Designing a minibinder against a Pelobates MD-2-related protein

The target is the MD-2-related lipid-recognition domain-containing protein from Pelobates.

Target sequence, possibly one domain of the protein: MKTVIVFVFGVNLLCPGENKEWPTHTLCKTKDLESYYKSCDPFQDFGLSILPCDKYLDNAFAMKIGIILRRDANKMRTVLKLSYDGKYLIAVKKLICDDADKRYSFCGRKKGEYLQIDQTVTFHLLIIPKGNYFLELELFNEDDFKLACANITIISS

Starting binder sequence: SEEARKKLEKLINELIDLLKGTEYEEQLKPMKPVILDNPEMFILFIGFVKGFIEELEDDPELQEKAEKKYDEIIEENKEFIEELRALN

Folding the sequences together gives this model.
Amino acid sequence: MKTVIVFVFGVNLLCPGENKEWPTHTLCKTKDLESYYKSCDPFQDFGLSILPCDKYLDNAFAMKIGIILRRDANKMRTVLKLSYDGKYLIAVKKLICDDADKRYSFCGRKKGEYLQIDQTVTFHLLIIPKGNYFLELELFNEDDFKLACANITIISS
Amino acid sequence: SEEARKKLEKLINELIDLLKGTEYEEQLKPMKPVILDNPEMFILFIGFVKGFIEELEDDPELQEKAEKKYDEIIEENKEFIEELRALN
């Protein structure tokens, strides 16, 4: 099943040398789960959505990110770092595009294109445990250029 | 309790051992002390272990072996796992 919530973020501040902190965006706000993100990319804000908005997970969630590519992206890999109450917990690295894998339409895109990355992540979790989580999301191209950067705060109550 | 902590540590070690020799073994090890101090985090940990087993597509023999043992461990300890889930 595809749950499509198109979050188009058209604000693109590509002005070099602008010293501006990006606003905090709400991902989820329920009684049991709050989550927020902020771009840590110095040159753009961007759109991110994660569904469902629920601490009780049903084996999958959908993640969408919308960015303007500042470099060609023939290969892409993600780095996720998760902390719990200020303590490092785990880092996950995943290759999402390479020369051999053309399953995703967002692979092989060129500098200047708007790119929407749609991923369904299958989980075997039943619940996000109570606590405060910090998730650092980075996306890199084949030249280790940072295509996207998000700091995500998750509060499970 | 000290008894529950010993059981938890044994389960963590058994689950990490499913991924021995892979890059995922080292990624999981830092979670161990956090889980021992916060047992409810074990629920998240078993999710990561299953996800890493699914990433072993390049070694289907290891993947199949790990999946079978994972399922056995989870089933054998389902009451303990539910107790940890109830801490939330």

All structures, and the effects of every sequence change, are computed predictions rather than measurements.

The first candidate makes two mutations in the binder, N38->R and L44->Y, and predicted affinity decreases sharply. Loop residue N38 rests against target Y84, and arginine keeps that contact while adding a hydrogen bond to it and a salt bridge with target D85. In helix 3, tyrosine at 44 retains leucine's contacts with target L125 and P129 and also reaches Y133. The added contacts do not explain the loss. The bulky ring may fit poorly, but the two mutations cannot be separated here. The starting design remains the baseline.

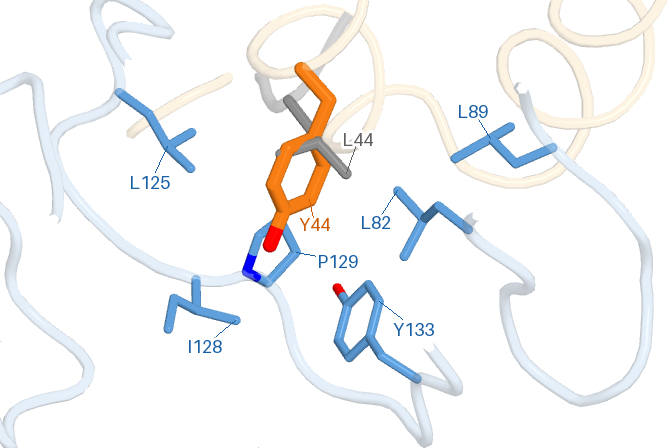
Binder L44->Y near target L125, P129 and Y133, with the old side chain in gray, the new one in orange and target residues in blue. Here and below, any dashes link polar atoms that lie close in one sampled model; the description keeps to bonds found in a majority of the models.

Pairing F52->W with N88->L is predicted to diminish binding. In helix 3, F52 lies against I90 and V92 on a target strand, whereas the larger tryptophan meets only I90. At the binder's C-terminus, leucine touches target I127 and P129 but loses the hydrogen bonds that N88 makes with target K130. Either the reduced strand packing or the missing polar anchor could be responsible, and neither mutation is kept.

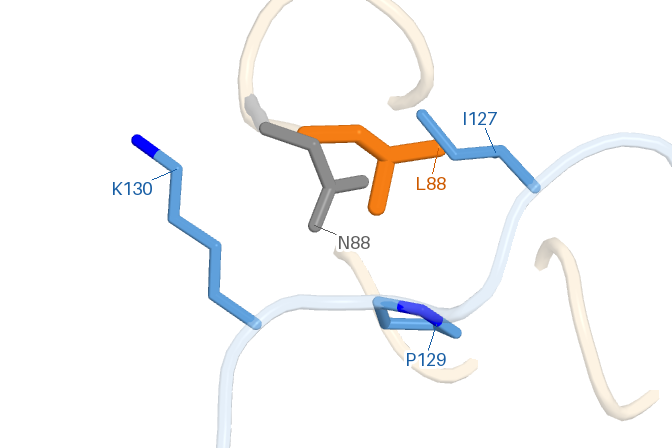
Binder N88->L beside target I127, P129 and K130.

With E54->D and E55->D, predicted affinity is essentially unchanged. Both helix 3 side chains keep their negative charge but become one carbon shorter. Position 54 loses its hydrogen bond to target H124, while position 55 still forms a salt bridge with target K94. This suggests that the hydrogen bond is dispensable, and the baseline stays as it is.

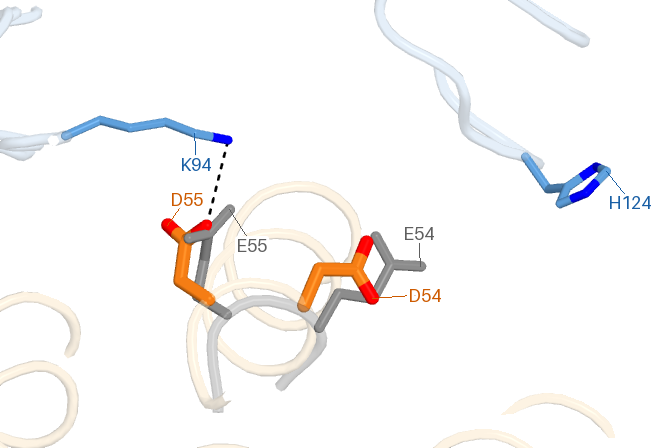
Binder E54->D and E55->D with target K94 and H124.

The single mutation Q27->A, in helix 2, brings a predicted gain. Glutamine only grazes the target strand from I90 to K93, and alanine keeps just a faint touch on I90 and A91. Elsewhere, binder N88 picks up a contact with target I127. Removing a flexible polar group with no firm partner may let the helix settle more easily, and alanine also suits a helical backbone. This candidate becomes the baseline.

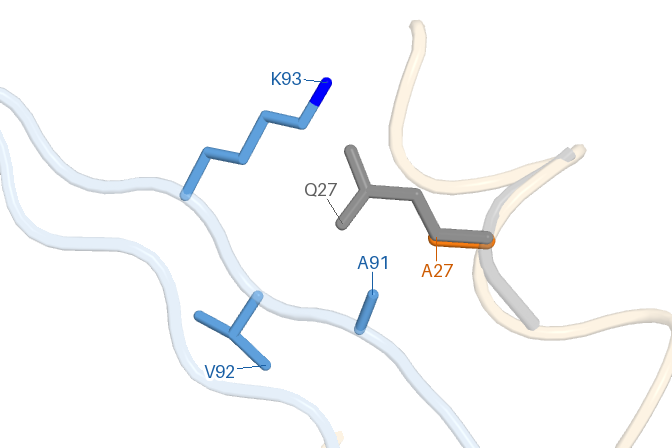
Binder Q27->A next to target A91, V92 and K93.

Combining M31->Q, I46->P and E55->K is strongly disfavored by the calculation. The binder can no longer be placed reliably on the target, so only the old contacts offer clues. M31, in helix 2, sits against hydrophobic target L89 and I90, a poor setting for a polar amide. I46 has no consistent target partner, but proline could disrupt helix 3. Lysine at 55 puts a positive charge where glutamate pairs with target K94. Any of these could do harm, and all are discarded.

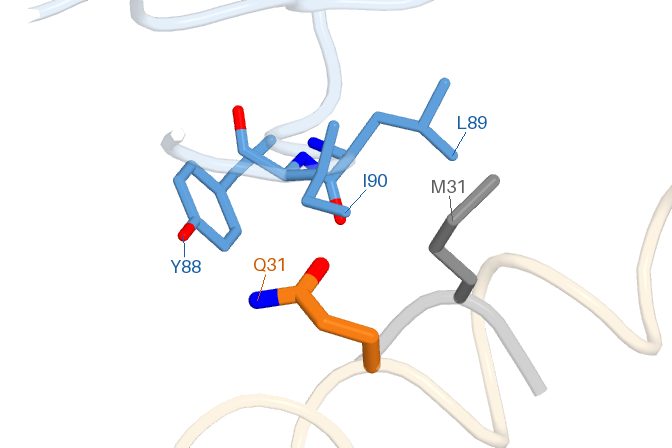
Binder M31->Q, with the variant overlaid on the baseline's pose, near target Y88, L89 and I90.

A candidate carrying E40->Y, F48->Y and G51->D, all in helix 3, gives a predicted loss. Position 40 trades contact with target P129 for a hydrogen bond to Y84. Tyrosine at 48 keeps target L82 and I90 and adds V92 and F123, while aspartate at 51 meets target F123 and H124 and bonds to the latter's backbone. Meanwhile, binder M41, L44 and N88 lose touch with target L89, P129 and I127, respectively. Placing a hydroxyl and a charge near hydrophobic residues may cost more than the new contacts repay. The baseline stands.

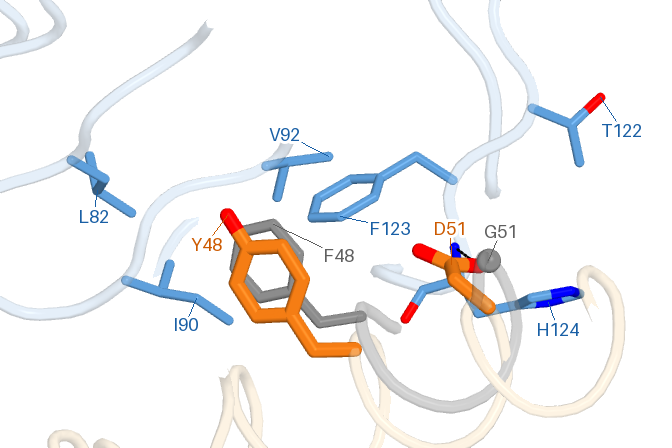
Binder F48->Y and G51->D among target L82, I90, V92, F123 and H124.

Next come E40->Q and N88->Q, and predicted affinity increases. The neutral amide at 40 stays against target P129 and adds a hydrogen bond to Y84. Glutamine at 88 preserves the contact with target P129 and the bond to the K130 backbone, while its own backbone bonds to target K55. It lets go of target I127, which binder I43 now touches. Added hydrogen bonding with little sacrifice of packing plausibly explains the gain, although neither mutation can take sole credit. Both join A27 in the baseline.

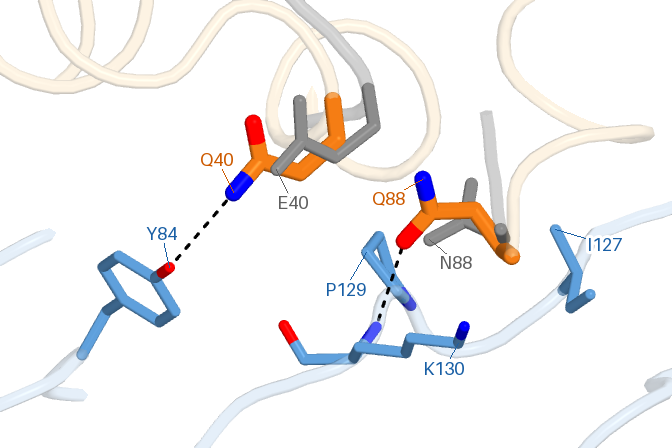
Binder E40->Q and N88->Q with target Y84, I127, P129 and K130.

Introducing Q40->I and R85->S is predicted to diminish binding. Isoleucine still meets target P129, but its side chain cannot hydrogen-bond to Y84. In helix 4, R85 bonds to the backbone of target L125, whereas the short serine merely brushes L126. Binder N38 gains a bond to target Y84 and nearby packing shifts, apparently without making up the difference. Both mutations are dropped.

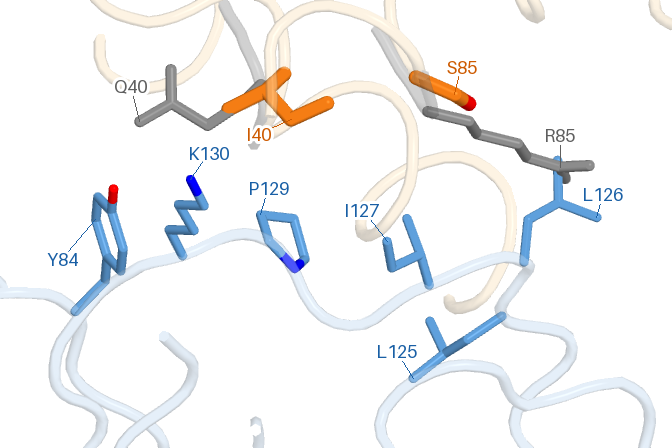
Binder Q40->I and R85->S near target Y84, L125, L126 and P129.

The pair I43->L and F52->V is disfavored by the calculation. Leucine at 43 touches target I127 just as isoleucine does, but valine at 52 loses phenylalanine's hold on target I90 and V92. The hydrogen bond to target Y84 also passes from binder Q40 to N38. Uncovering the hydrophobic strand seems the likeliest cause, though it is not tested alone. The baseline is retained.

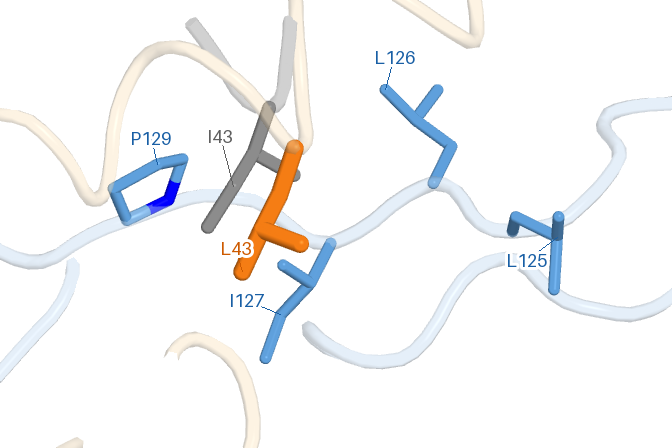
Binder I43->L beside target L125, L126, I127 and P129.

On its own, M31->L produces a large predicted loss. Methionine spans target L89 and I90, while leucine reaches only L89. Binder P30 also loses target Y88, and binder M41 loses target L89. Both side chains are hydrophobic, so shape is the probable issue: methionine's long, flexible chain may fit where a shorter, branched one unsettles its neighbors. M31 stays.

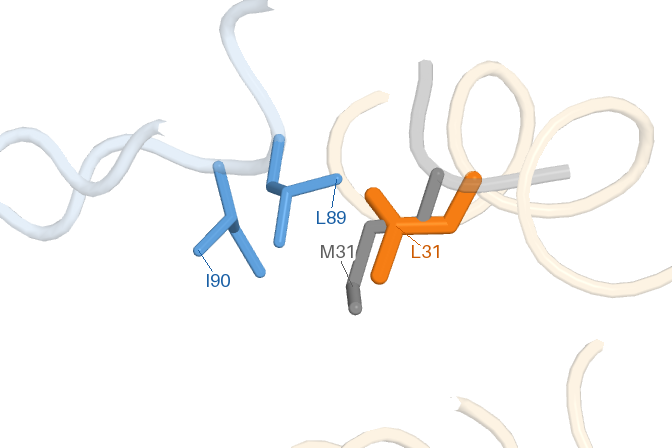
Binder M31->L against target L89 and I90.

Together, N38->Q, M41->L and L87->R leave predicted binding about where it was. Glutamine at 38 still rests on target Y84. In helix 3, M41 contacts target Y84, L89, P129 and Y133, and leucine retains only the tyrosines. Position 87, in helix 4, skims target K130 before and after. New contacts from binder L44 and R85 to target L125 and L126 may offset what is lost. None of the mutations is carried forward.

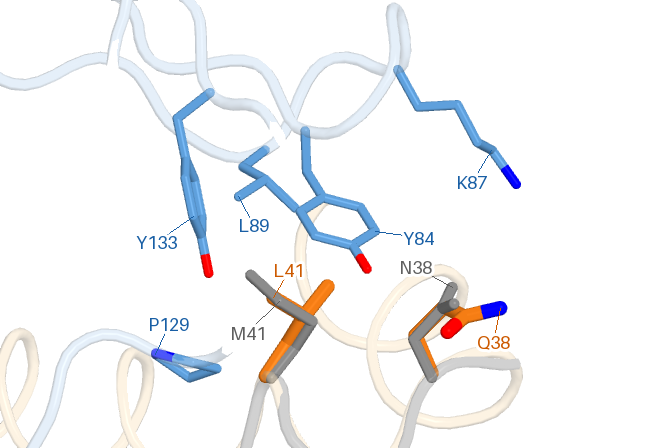
Binder M41->L and N38->Q with target Y84, K87, L89, P129 and Y133.

For M41->V, K50->D and E54->Y, the predicted effect is neutral. Valine at 41 keeps target Y84 and L89 but gives up P129 and Y133. In the same helix, K50 leans on target H124, and aspartate adds hydrogen bonds to that residue's side chain and backbone. Position 54 hardly meets the target in either form. Gains and losses may cancel, or these positions may simply be tolerant. The baseline does not change.

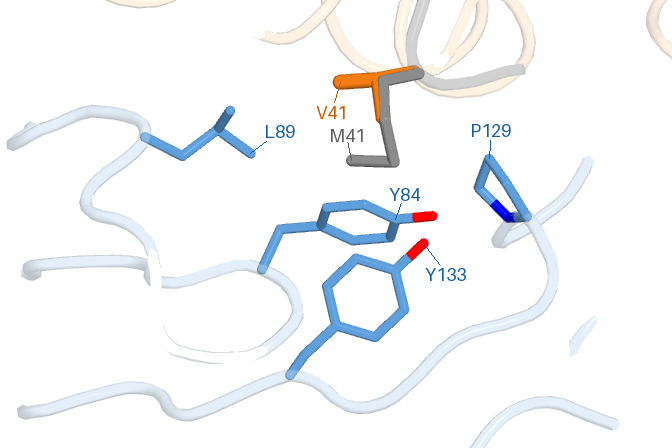
Binder M41->V among target Y84, L89, P129 and Y133.

The combination S1->P, N38->K and L44->V is predicted to boost binding. The N-terminal residue has no lasting target contact in either form, lysine at 38 keeps target Y84, and valine at 44 keeps target P129. The differences appear elsewhere: binder D37 forms a salt bridge with target K87 and binder E54 settles against target H124, while binder M41 and I43 release target L89 and I127. This pattern suggests a small adjustment in how the binder sits. All three mutations enter the baseline.

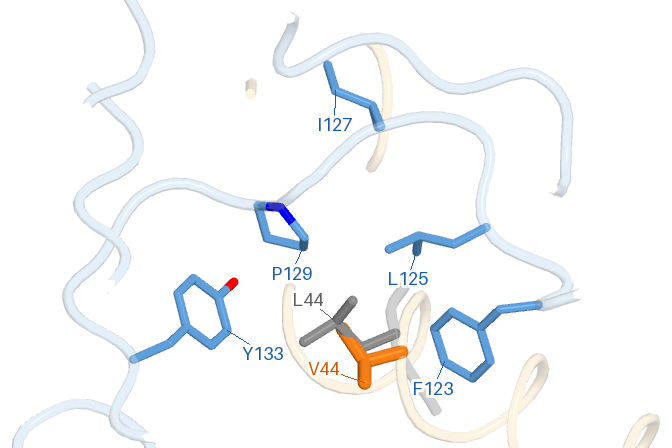
Binder L44->V near target F123, L125, I127, P129 and Y133.

When V44->L restores the original leucine, predicted affinity decreases. Leucine reaches target L125 and Y133 as well as P129. Binder M41 regains target L89, and binder I43 shifts from target P129 back to I127. This reversal isolates position 44 and shows that valine is favored here despite touching less of the target. A larger side chain may crowd the interface, which would also fit the earlier candidate with tyrosine. V44 is kept.

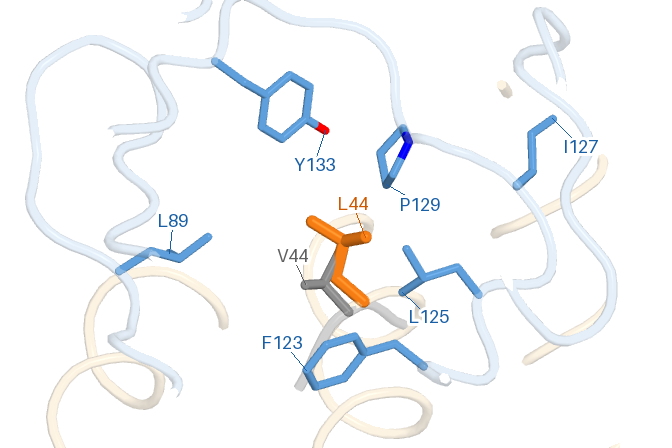
Binder V44->L near target L89, L125, I127, P129 and Y133.

Mutating L28->I and F48->E leads to a steep predicted loss. Position 28, in helix 2, makes only glancing contact with target I90 either way. F48, however, nestles among target L82, I90, V92 and F123, and glutamate retains only I90. Binder Q88 also loses its backbone bond to target K55. Replacing an aromatic ring with a charge in this hydrophobic patch is probably the main cause, though the mutations are not separated. Neither is adopted.

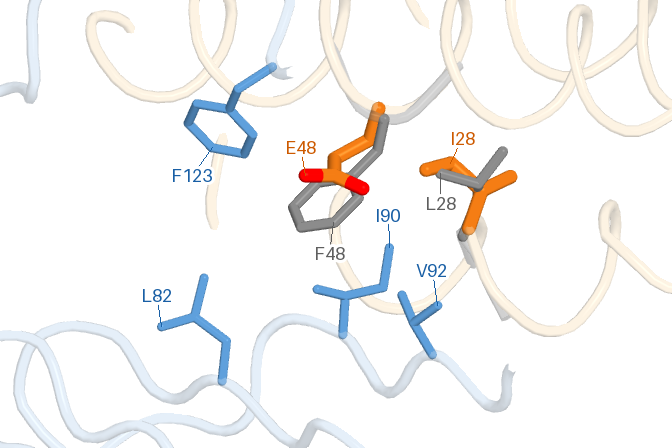
Binder F48->E and L28->I with target L82, I90, V92 and F123.

The best design overall carries S1->P, Q27->A, N38->K, E40->Q, L44->V and N88->Q. It shows a large predicted gain over the start, and its interface is modelled with confidence.

Final binder sequence: PEEARKKLEKLINELIDLLKGTEYEEALKPMKPVILDKPQMFIVFIGFVKGFIEELEDDPELQEKAEKKYDEIIEENKEFIEELRALQ

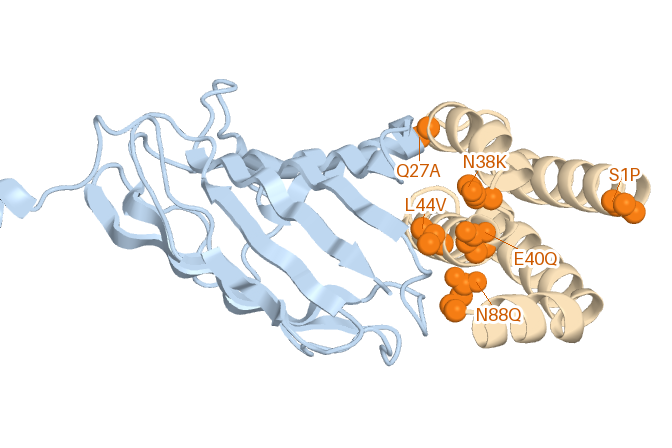
The whole final complex, with the target in pale blue, the binder in pale orange and side chains that differ from the start as orange spheres.

The predictions favor a binder that covers the target's hydrophobic strand residues with well-fitted side chains. Binder M31 spans target L89 and I90, and phenylalanines at 48 and 52 together cover target L82, I90, V92 and F123. The evidence is most direct for methionine, since the phenylalanines change only alongside other mutations. Small residues are preferred at two positions, alanine at 27 and valine at 44, while 41 appears to accept several aliphatic side chains.

Around this core, the favored design has glutamine at 40 bonding to target Y84, glutamine at 88 bonding to target K55 and the K130 backbone, and arginine at 85 lying along the target loop at L126 and I127. Acidic binder residues at 37 and 55 pair with target K87 and K94. The calculations argue against leucine at 31 and extra bulk at 44 and, less directly, against polar groups at 48, resizing 52, proline within helix 3 and a positive charge at 55. On this target, predicted affinity seems to depend more on how well each side chain fits than on how much it touches.